Sequence changes in a minibinder for thymidylate synthase ThyX

Target, thymidylate synthase ThyX: MEIEVIRKSSWIDVCNAARFTRRMPPINHEPSNKFKEQIIRAEHSPLRELRFEVKIMDVPYWVMGHFVRHVHAQPYVSTSRPDVTKSGLDRNEMKQGEEVNLMLSLNAQELINISKVRLCTNASKETRKVWNGVISKLADIEPILAKYCVPSCLYRGFCPEIKSCHYEKSREFETRRHDYIYKTNKGEQ

Starting binder: MSNKLFKTKEEYLAAIRSAKSLKELFAISRQMRKNRGKFSDADLQEIGDVDHRVDFQEADRIR

Backbone model:
Amino acid sequence: MEIEVIRKSSWIDVCNAARFTRRMPPINHEPSNKFKEQIIRAEHSPLRELRFEVKIMDVPYWVMGHFVRHVHAQPYVSTSRPDVTKSGLDRNEMKQGEEVNLMLSLNAQELINISKVRLCTNASKETRKVWNGVISKLADIEPILAKYCVPSCLYRGFCPEIKSCHYEKSREFETRRHDYIYKTNKGEQ
Amino acid sequence: MSNKLFKTKEEYLAAIRSAKSLKELFAISRQMRKNRGKFSDADLQEIGDVDHRVDFQEADRIR
């Protein structure tokens, strides 16, 4: 299984969407890391202008089925088998364990939203492993954004589910929550 | 303040908003997690959103 994350727009696009709503002229330079964190934390609508393509090769069909439920991510699916018909994919003939290639076209806000759900311990182990791989690749190109791509319990400080998995009571969780809030990204001094 | 037991959403929100340090904020958060079953999903979301904002404001202040 191979994972690729490609940024398709820029933080300049984010800034200029925000500046348009304030009737300010556009800029042509990268915003500060402080600005990036502020807009991410606020989940402000211009964040949606930061667009990505996520490619997940050779993923089980049932795992792909979890990701296509996210209505703000546009999915594209193909078979990974070279001997399947060249004219397309017949979903009625696919077994749940058969492997497919998935591409998601989505924005930064949706990366955060999927992470809240799919990085949770209550998500399937296989689905969580795939999405952890996506966020690991995202961190190589967008480390500030990737910091906020965390499960809901880490994001909020407690589990949002009525019946929790008890991770929020662990010493590991305490350490992770401290690091999530307190530690800065490298180079932000 | 570390031994005070908060019982209602309003008490937790007031404690979060009046906290003077990350240490105090984390102590409030620990107490809330132990008692989360006493709150609705909507109340937990409201408390969590305020906590997230205040925690990062305090972290930014001390950096």
């Amino acid at each position: 299984m191979e994972i690729e994350v490609i940024r398709k727009s820029s933080w300049i696009d984010v800034c200029n969407a925000a500046r348009f709503t304030r009737r300010m002229p556009p800029i042509n330079h990268e915003p500060s890391n402080k600005f990036k964190e502020q807009i991410i934390r606020a989940e402000h609508s211009p964040l949606r202008e930061l667009r990505f393509e996520v490619k997940i090769m050779d993923v089980p069909y049932w795992v792909m089925g979890h990701f296509v439920r996210h209505v703000h991510a546009q999915p594209y699916v193909s078979t990974s088998r070279p001997d399947v018909t060249k004219s397309g994919l017949d979903r009625n003939e696919m077994k749940q364990g058969e492997e497919v290639n998935l591409m998601l076209s989505l924005n930064a806000q949706e990366l955060i939203n999927i992470s809240k759900v799919r990085l949770c311990t209550n998500a399937s182990k296989e689905t969580r492993k795939v999405w952890n791989g996506v966020i690991s690749k995202l961190a190589d190109i967008e480390p500030i954004l990737a910091k906020y791509c965390v499960p809901s319990c880490l994001y909020r400080g407690f589990c949002p589910e009525i019946k929790s998995c008890h991770y929020e009571k662990s010493r590991e969780f305490e350490t992770r929550r401290h690091d999530y809030i307190y530690k800065t990204n490298k180079g932000e001094q | 303040m570390s031994n005070k037991l908060f019982k209602t959403k309003e008490e937790y929100l007031a404690a979060i908003r009046s906290a003077k340090s990350l240490k105090e904020l984390f102590a409030i958060s620990r107490q809330m997690r132990k008692n989360r079953g006493k709150f609705s999903d909507a109340d937990l979301q409201e408390i969590g959103d305020v906590d997230h904002r205040v925690d990062f404001q305090e972290a930014d202040r001390i950096r």

Nothing here is measured in a lab: every structure is predicted, and each effect is judged from the computed interface.

1. What does H52P do? His52, in the binder's third helix, rests against target Tyr155 and Tyr180 and hydrogen-bonds to the latter. The design ranks far worse than the parent sequence and has no reliable pose. Proline lacks the aromatic ring and its hydrogen bond, and probably distorts the helix too.

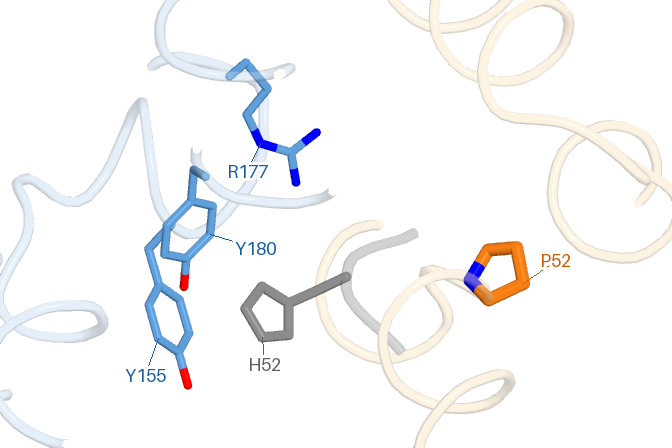
H52P overlaid on the parent pose, with the old side chain gray, the new one orange, and target Tyr155, Arg177 and Tyr180 blue. Here and below, any dashes link polar atoms that lie close in one sampled model; the text follows the consensus of the predictions, so the two can differ.

2. How do R33Q and F56Y fare together? Binder Arg33, in the second helix, hydrogen-bonds to the target backbone at Gly157 and Glu168, lies against Phe158 and Phe173, and pairs with Glu174. Binder Phe56 sits among target Arg41, Lys147, Tyr148, Tyr180 and Ile181. Computed binding goes down, and the binder's placement is uncertain. Glutamine's shorter reach and missing charge may matter, as may tyrosine's added hydroxyl, but the effects cannot be separated.

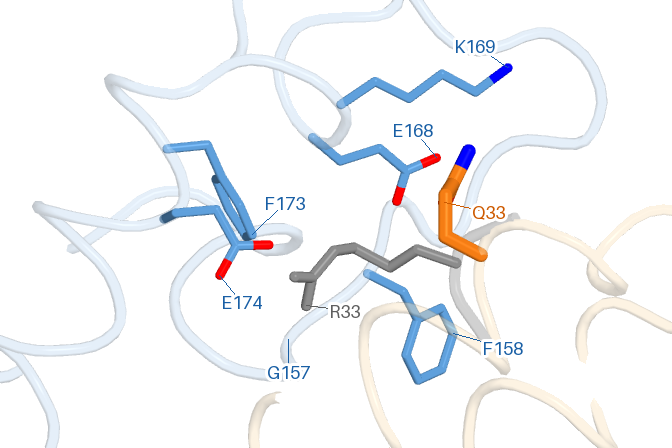
R33Q overlaid on the parent pose, near target Gly157, Phe158, Glu168 and Glu174.

3. What about R36E with D60E? Binder Arg36 hydrogen-bonds to the target backbone at Cys159, Glu161 and Ile162 and forms a salt bridge with Glu168, while binder Asp60 pairs with target Arg41. Computed binding falls steeply, leaving no dependable pose. Glutamate at 36 plausibly repels this acidic patch, though the longer acid at 60 could contribute.

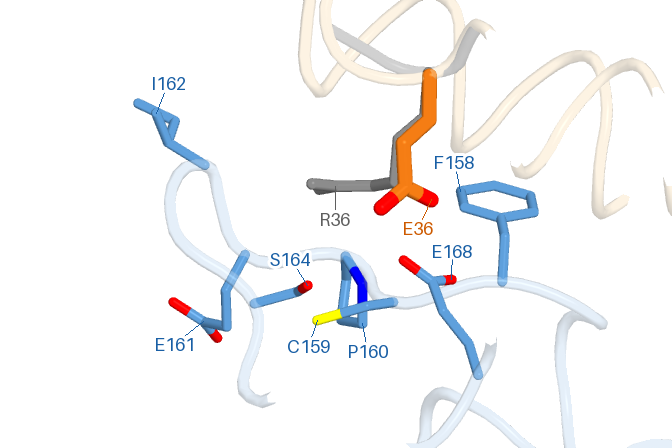
R36E overlaid on the parent pose, beside target Cys159, Glu161, Ile162 and Glu168.

4. What follows from L44M and H52L? Binder Leu44 leans on target Phe158, and binder His52 meets target Tyr155 and Tyr180. This design ranks worse, with its position on the target unresolved. Leucine cannot keep histidine's hydrogen bond, a possible cause, but neither substitution is tested alone.

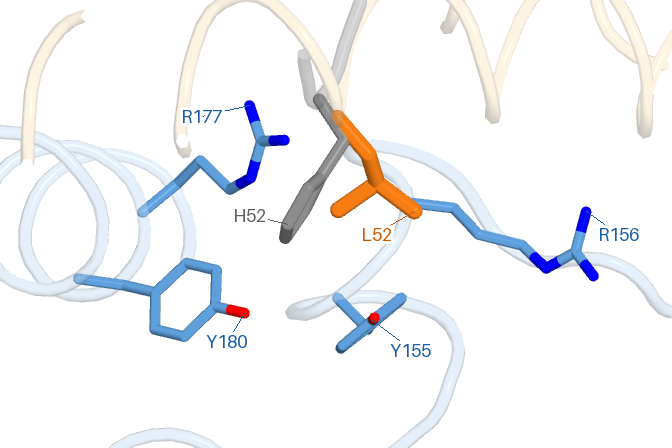
H52L overlaid on the parent pose, near target Tyr155 and Tyr180.

5. Does R63M change anything? The binder's last residue, Arg63, hydrogen-bonds to the backbone of target Tyr182 and touches Thr184, but lies near the target's positive Arg41 and Lys147. Computed binding drops, and no clear pose emerges. Losing the hydrogen bond may cost more than removing the repulsion gains.

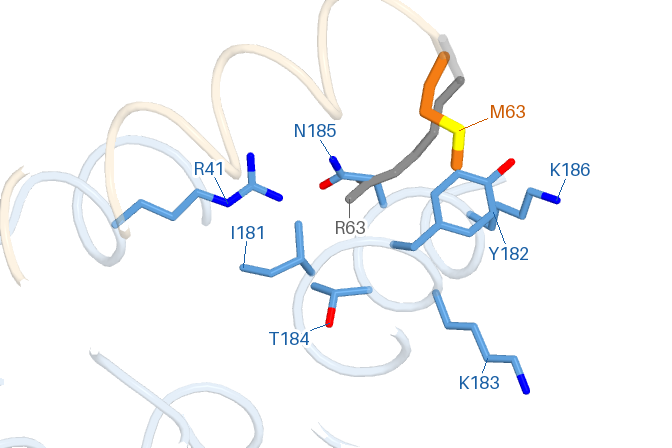
R63M with target Arg41, Tyr182 and Thr184.

6. How does F56W compare? Binder Phe56 nestles against target Tyr148, Tyr180 and Ile181, along with Arg41 and Lys147. The design ranks worse and cannot be placed with confidence. Tryptophan is also aromatic, so its larger ring system is the likely difficulty.

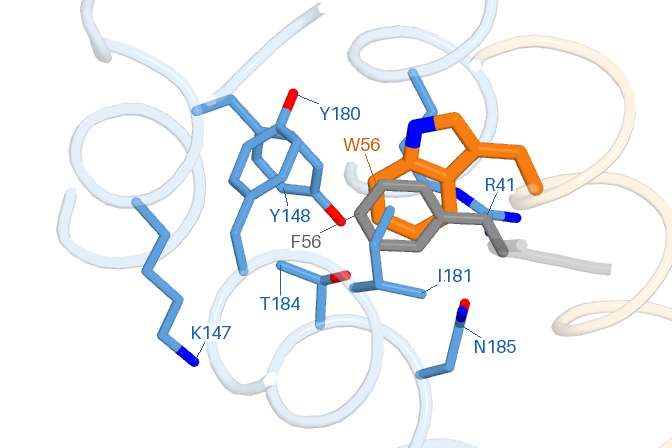
F56W among target Arg41, Lys147, Tyr148, Tyr180 and Ile181.

7. What happens with D51A? Binder Asp51 forms a salt bridge with target Arg177. Computed binding stays about level, and the parent sequence is kept. Ala51 only grazes target Arg156, while packing contacts elsewhere come and go. The salt bridge appears dispensable, perhaps because binder Asp55 also pairs with that arginine.

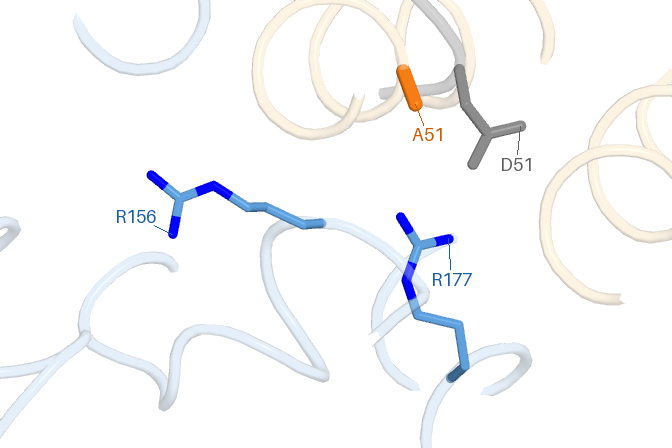
D51A with target Arg156 and Arg177.

8. What is the effect of F26N? Binder Phe26, in the second helix, lies against target His178 and Ile181. The ranking is far worse, with no trustworthy pose. Small, polar asparagine probably cannot cover this surface as the phenyl ring does.

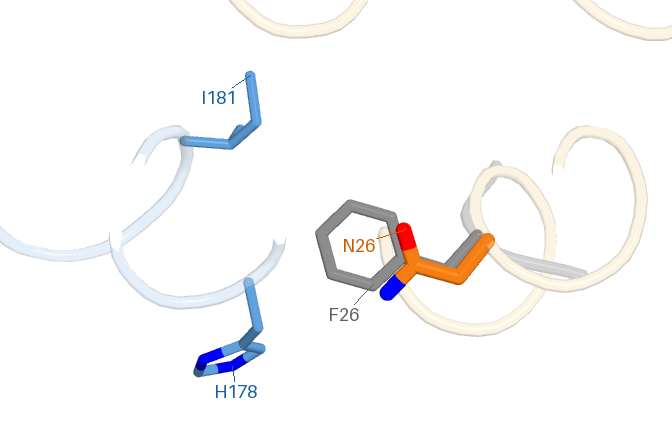
F26N overlaid on the parent pose, beside target His178 and Ile181.

9. Where does Q45M rank? Binder Gln45 lies along target Arg156. The design ranks about the same and is not carried forward. Met45 keeps that contact, and binder Asp49 gains a salt bridge to the same arginine. Either flexible, medium-length side chain seems to serve.

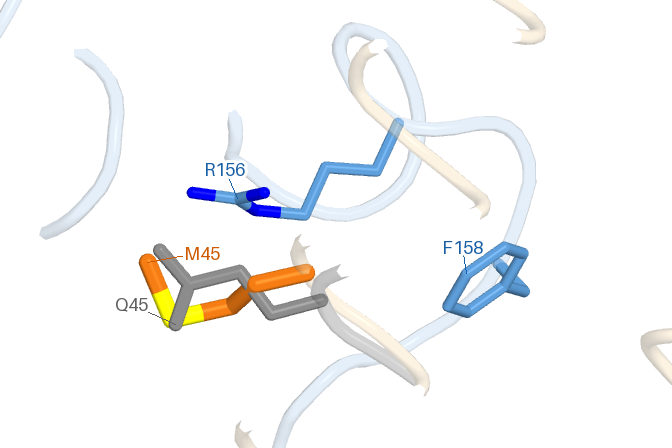
Q45M near target Arg156 and Phe158.

10. What do R53K and I62E do together? Binder Arg53 has no consistent target contact, and binder Ile62 touches target Tyr182. Computed binding goes up, and this design becomes the parent sequence. Neither new residue steadily contacts the target here, but binder Arg36, Leu44 and Ile47 gain packing against target Ile162, Pro160 and Phe158, respectively. The binder may settle differently, though local contacts do not explain the gain or show which substitution causes it.

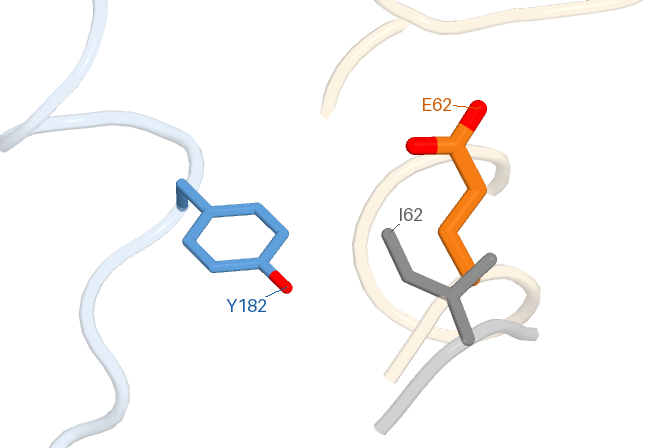
I62E with target Tyr182.

11. How do L22I and G48S fare? Binder Leu22 rests on target Ile181 and Tyr182, while binder Gly48 just brushes target Arg156 and Phe158. The pair ranks far worse, and its pose is unreliable. Isoleucine's branch near the backbone may spoil the fit, or serine may crowd a close approach; either or both could be responsible.

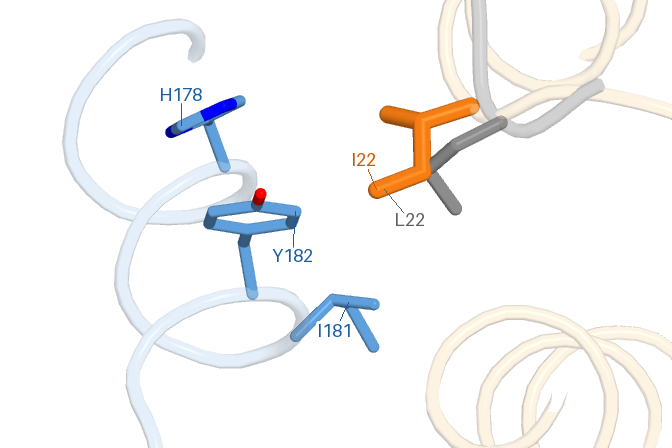
L22I overlaid on the parent pose, near target His178, Ile181 and Tyr182.

12. What does Q45W do? In the parent sequence, binder Gln45 touches target Arg156 and shares a backbone hydrogen bond with it. Computed binding goes down sharply. Trp45 contacts target Arg156 and Pro160 without that hydrogen bond, and binder Arg33 regains packing against target Gly157. Since methionine is tolerated in the starting binder, tryptophan's rigid bulk is a likelier cause than lost polarity.

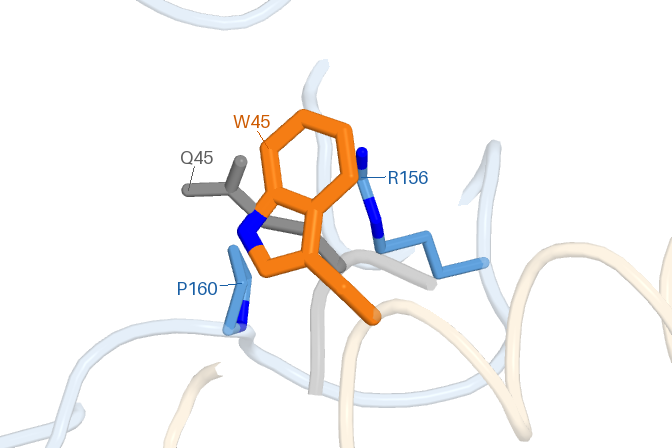
Q45W beside target Arg156 and Pro160.

13. What comes of D41S? Binder Asp41, in the third helix, hydrogen-bonds to the backbone of target Ile162. The design ranks better and takes over as the parent sequence. Ser41 bonds to the backbone of target Pro160 instead, and binder Gln45 now touches that proline, while binder Arg36 loses its packing against target Ile162. A small neutral hydroxyl may suit a target loop that carries the negative Glu161.

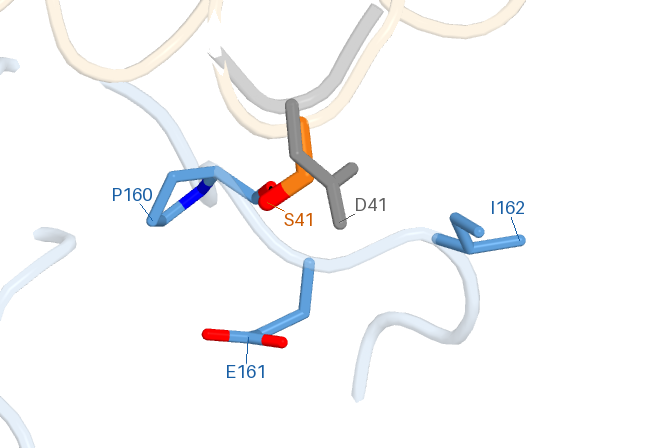
D41S with target Pro160, Glu161 and Ile162.

14. How does D51N compare? Binder Asp51 still pairs with target Arg177. Computed binding rises, and the substitution joins the parent sequence. Asn51 hydrogen-bonds to the backbone of target Arg156, and binder Arg36 gains packing against target Cys159. Unlike aspartate or alanine, asparagine has a side chain that donates hydrogen bonds. Because alanine changes little in the starting binder, the new bond probably matters more than removing the charge.

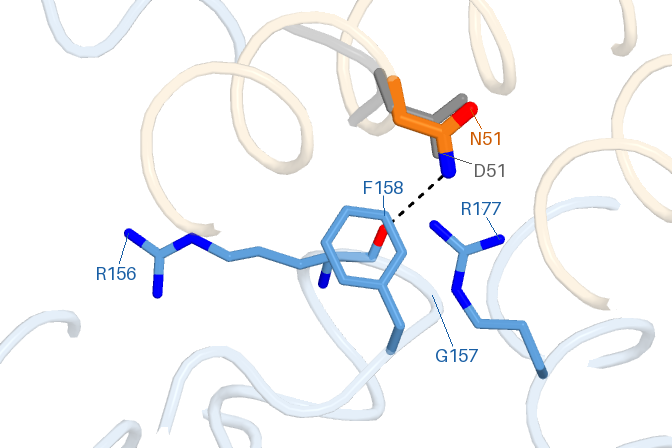
D51N near target Arg156, Gly157, Phe158 and Arg177.

15. What happens with R36I? Binder Arg36 bonds to the target backbone at Cys159, Glu161 and Ile162, rests on Cys159 and pairs with Glu168. This design ranks worse, so the parent sequence stands. Ile36 only skims target Phe158, Cys159, Glu161 and Glu168. Isoleucine, like glutamate, lacks the positive charge and hydrogen-bond donors that this site seems to prefer.

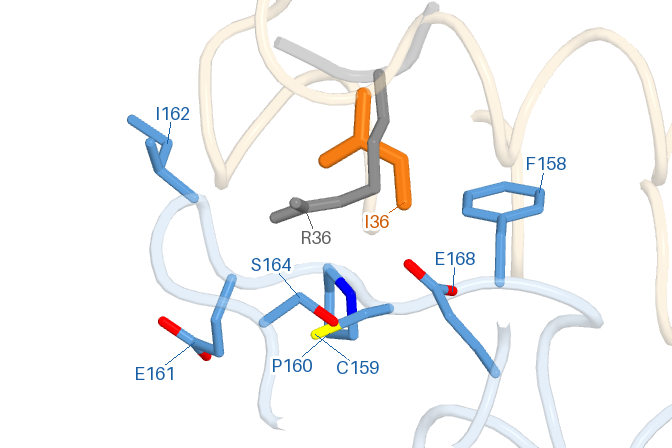
R36I with target Phe158, Cys159, Glu161 and Glu168.

The best overall is design 14, which carries D41S, D51N, R53K and I62E. It ranks far better than the start, and its interface is predicted with confidence.

Final binder: MSNKLFKTKEEYLAAIRSAKSLKELFAISRQMRKNRGKFSSADLQEIGDVNHKVDFQEADRER

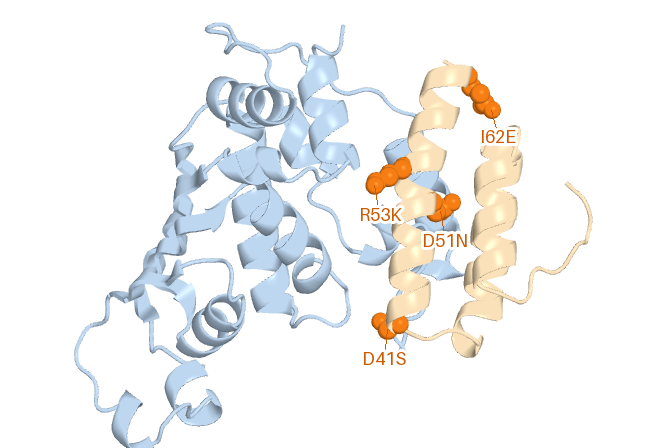
The whole final complex, with the target pale blue, the binder pale orange and side chains that differ from the start as orange spheres.

Along the target loop from Gly157 to Ile162 and the acidic residues nearby, the predictions favor arginines at binder positions 33 and 36, which bond to the backbone and pair with target Glu174 and Glu168. They also favor neutral hydrogen-bonding residues, serine at binder position 41 and asparagine at 51, over aspartates. The binder's hydrophobic Met32, Leu44 and Ile47 gather around target Phe158.

Around target Tyr180, Ile181 and Tyr182, the predictions favor closely fitting rings and hydrophobic side chains: binder Leu22, Phe26, His52 and Phe56. Binder Arg63 adds a bond to the target backbone, and binder Arg30, Asp55 and Asp60 pair with target Glu174, Arg177 and Arg41, respectively.

For predicted binding, the binder residues to avoid are proline at 52, asparagine at 26, tryptophan at 45 or 56, and nonpolar replacements for Arg36 or Arg63. The pairs R33Q with F56Y, R36E with D60E, L44M with H52L, and L22I with G48S are also disfavored, though their individual effects are unknown.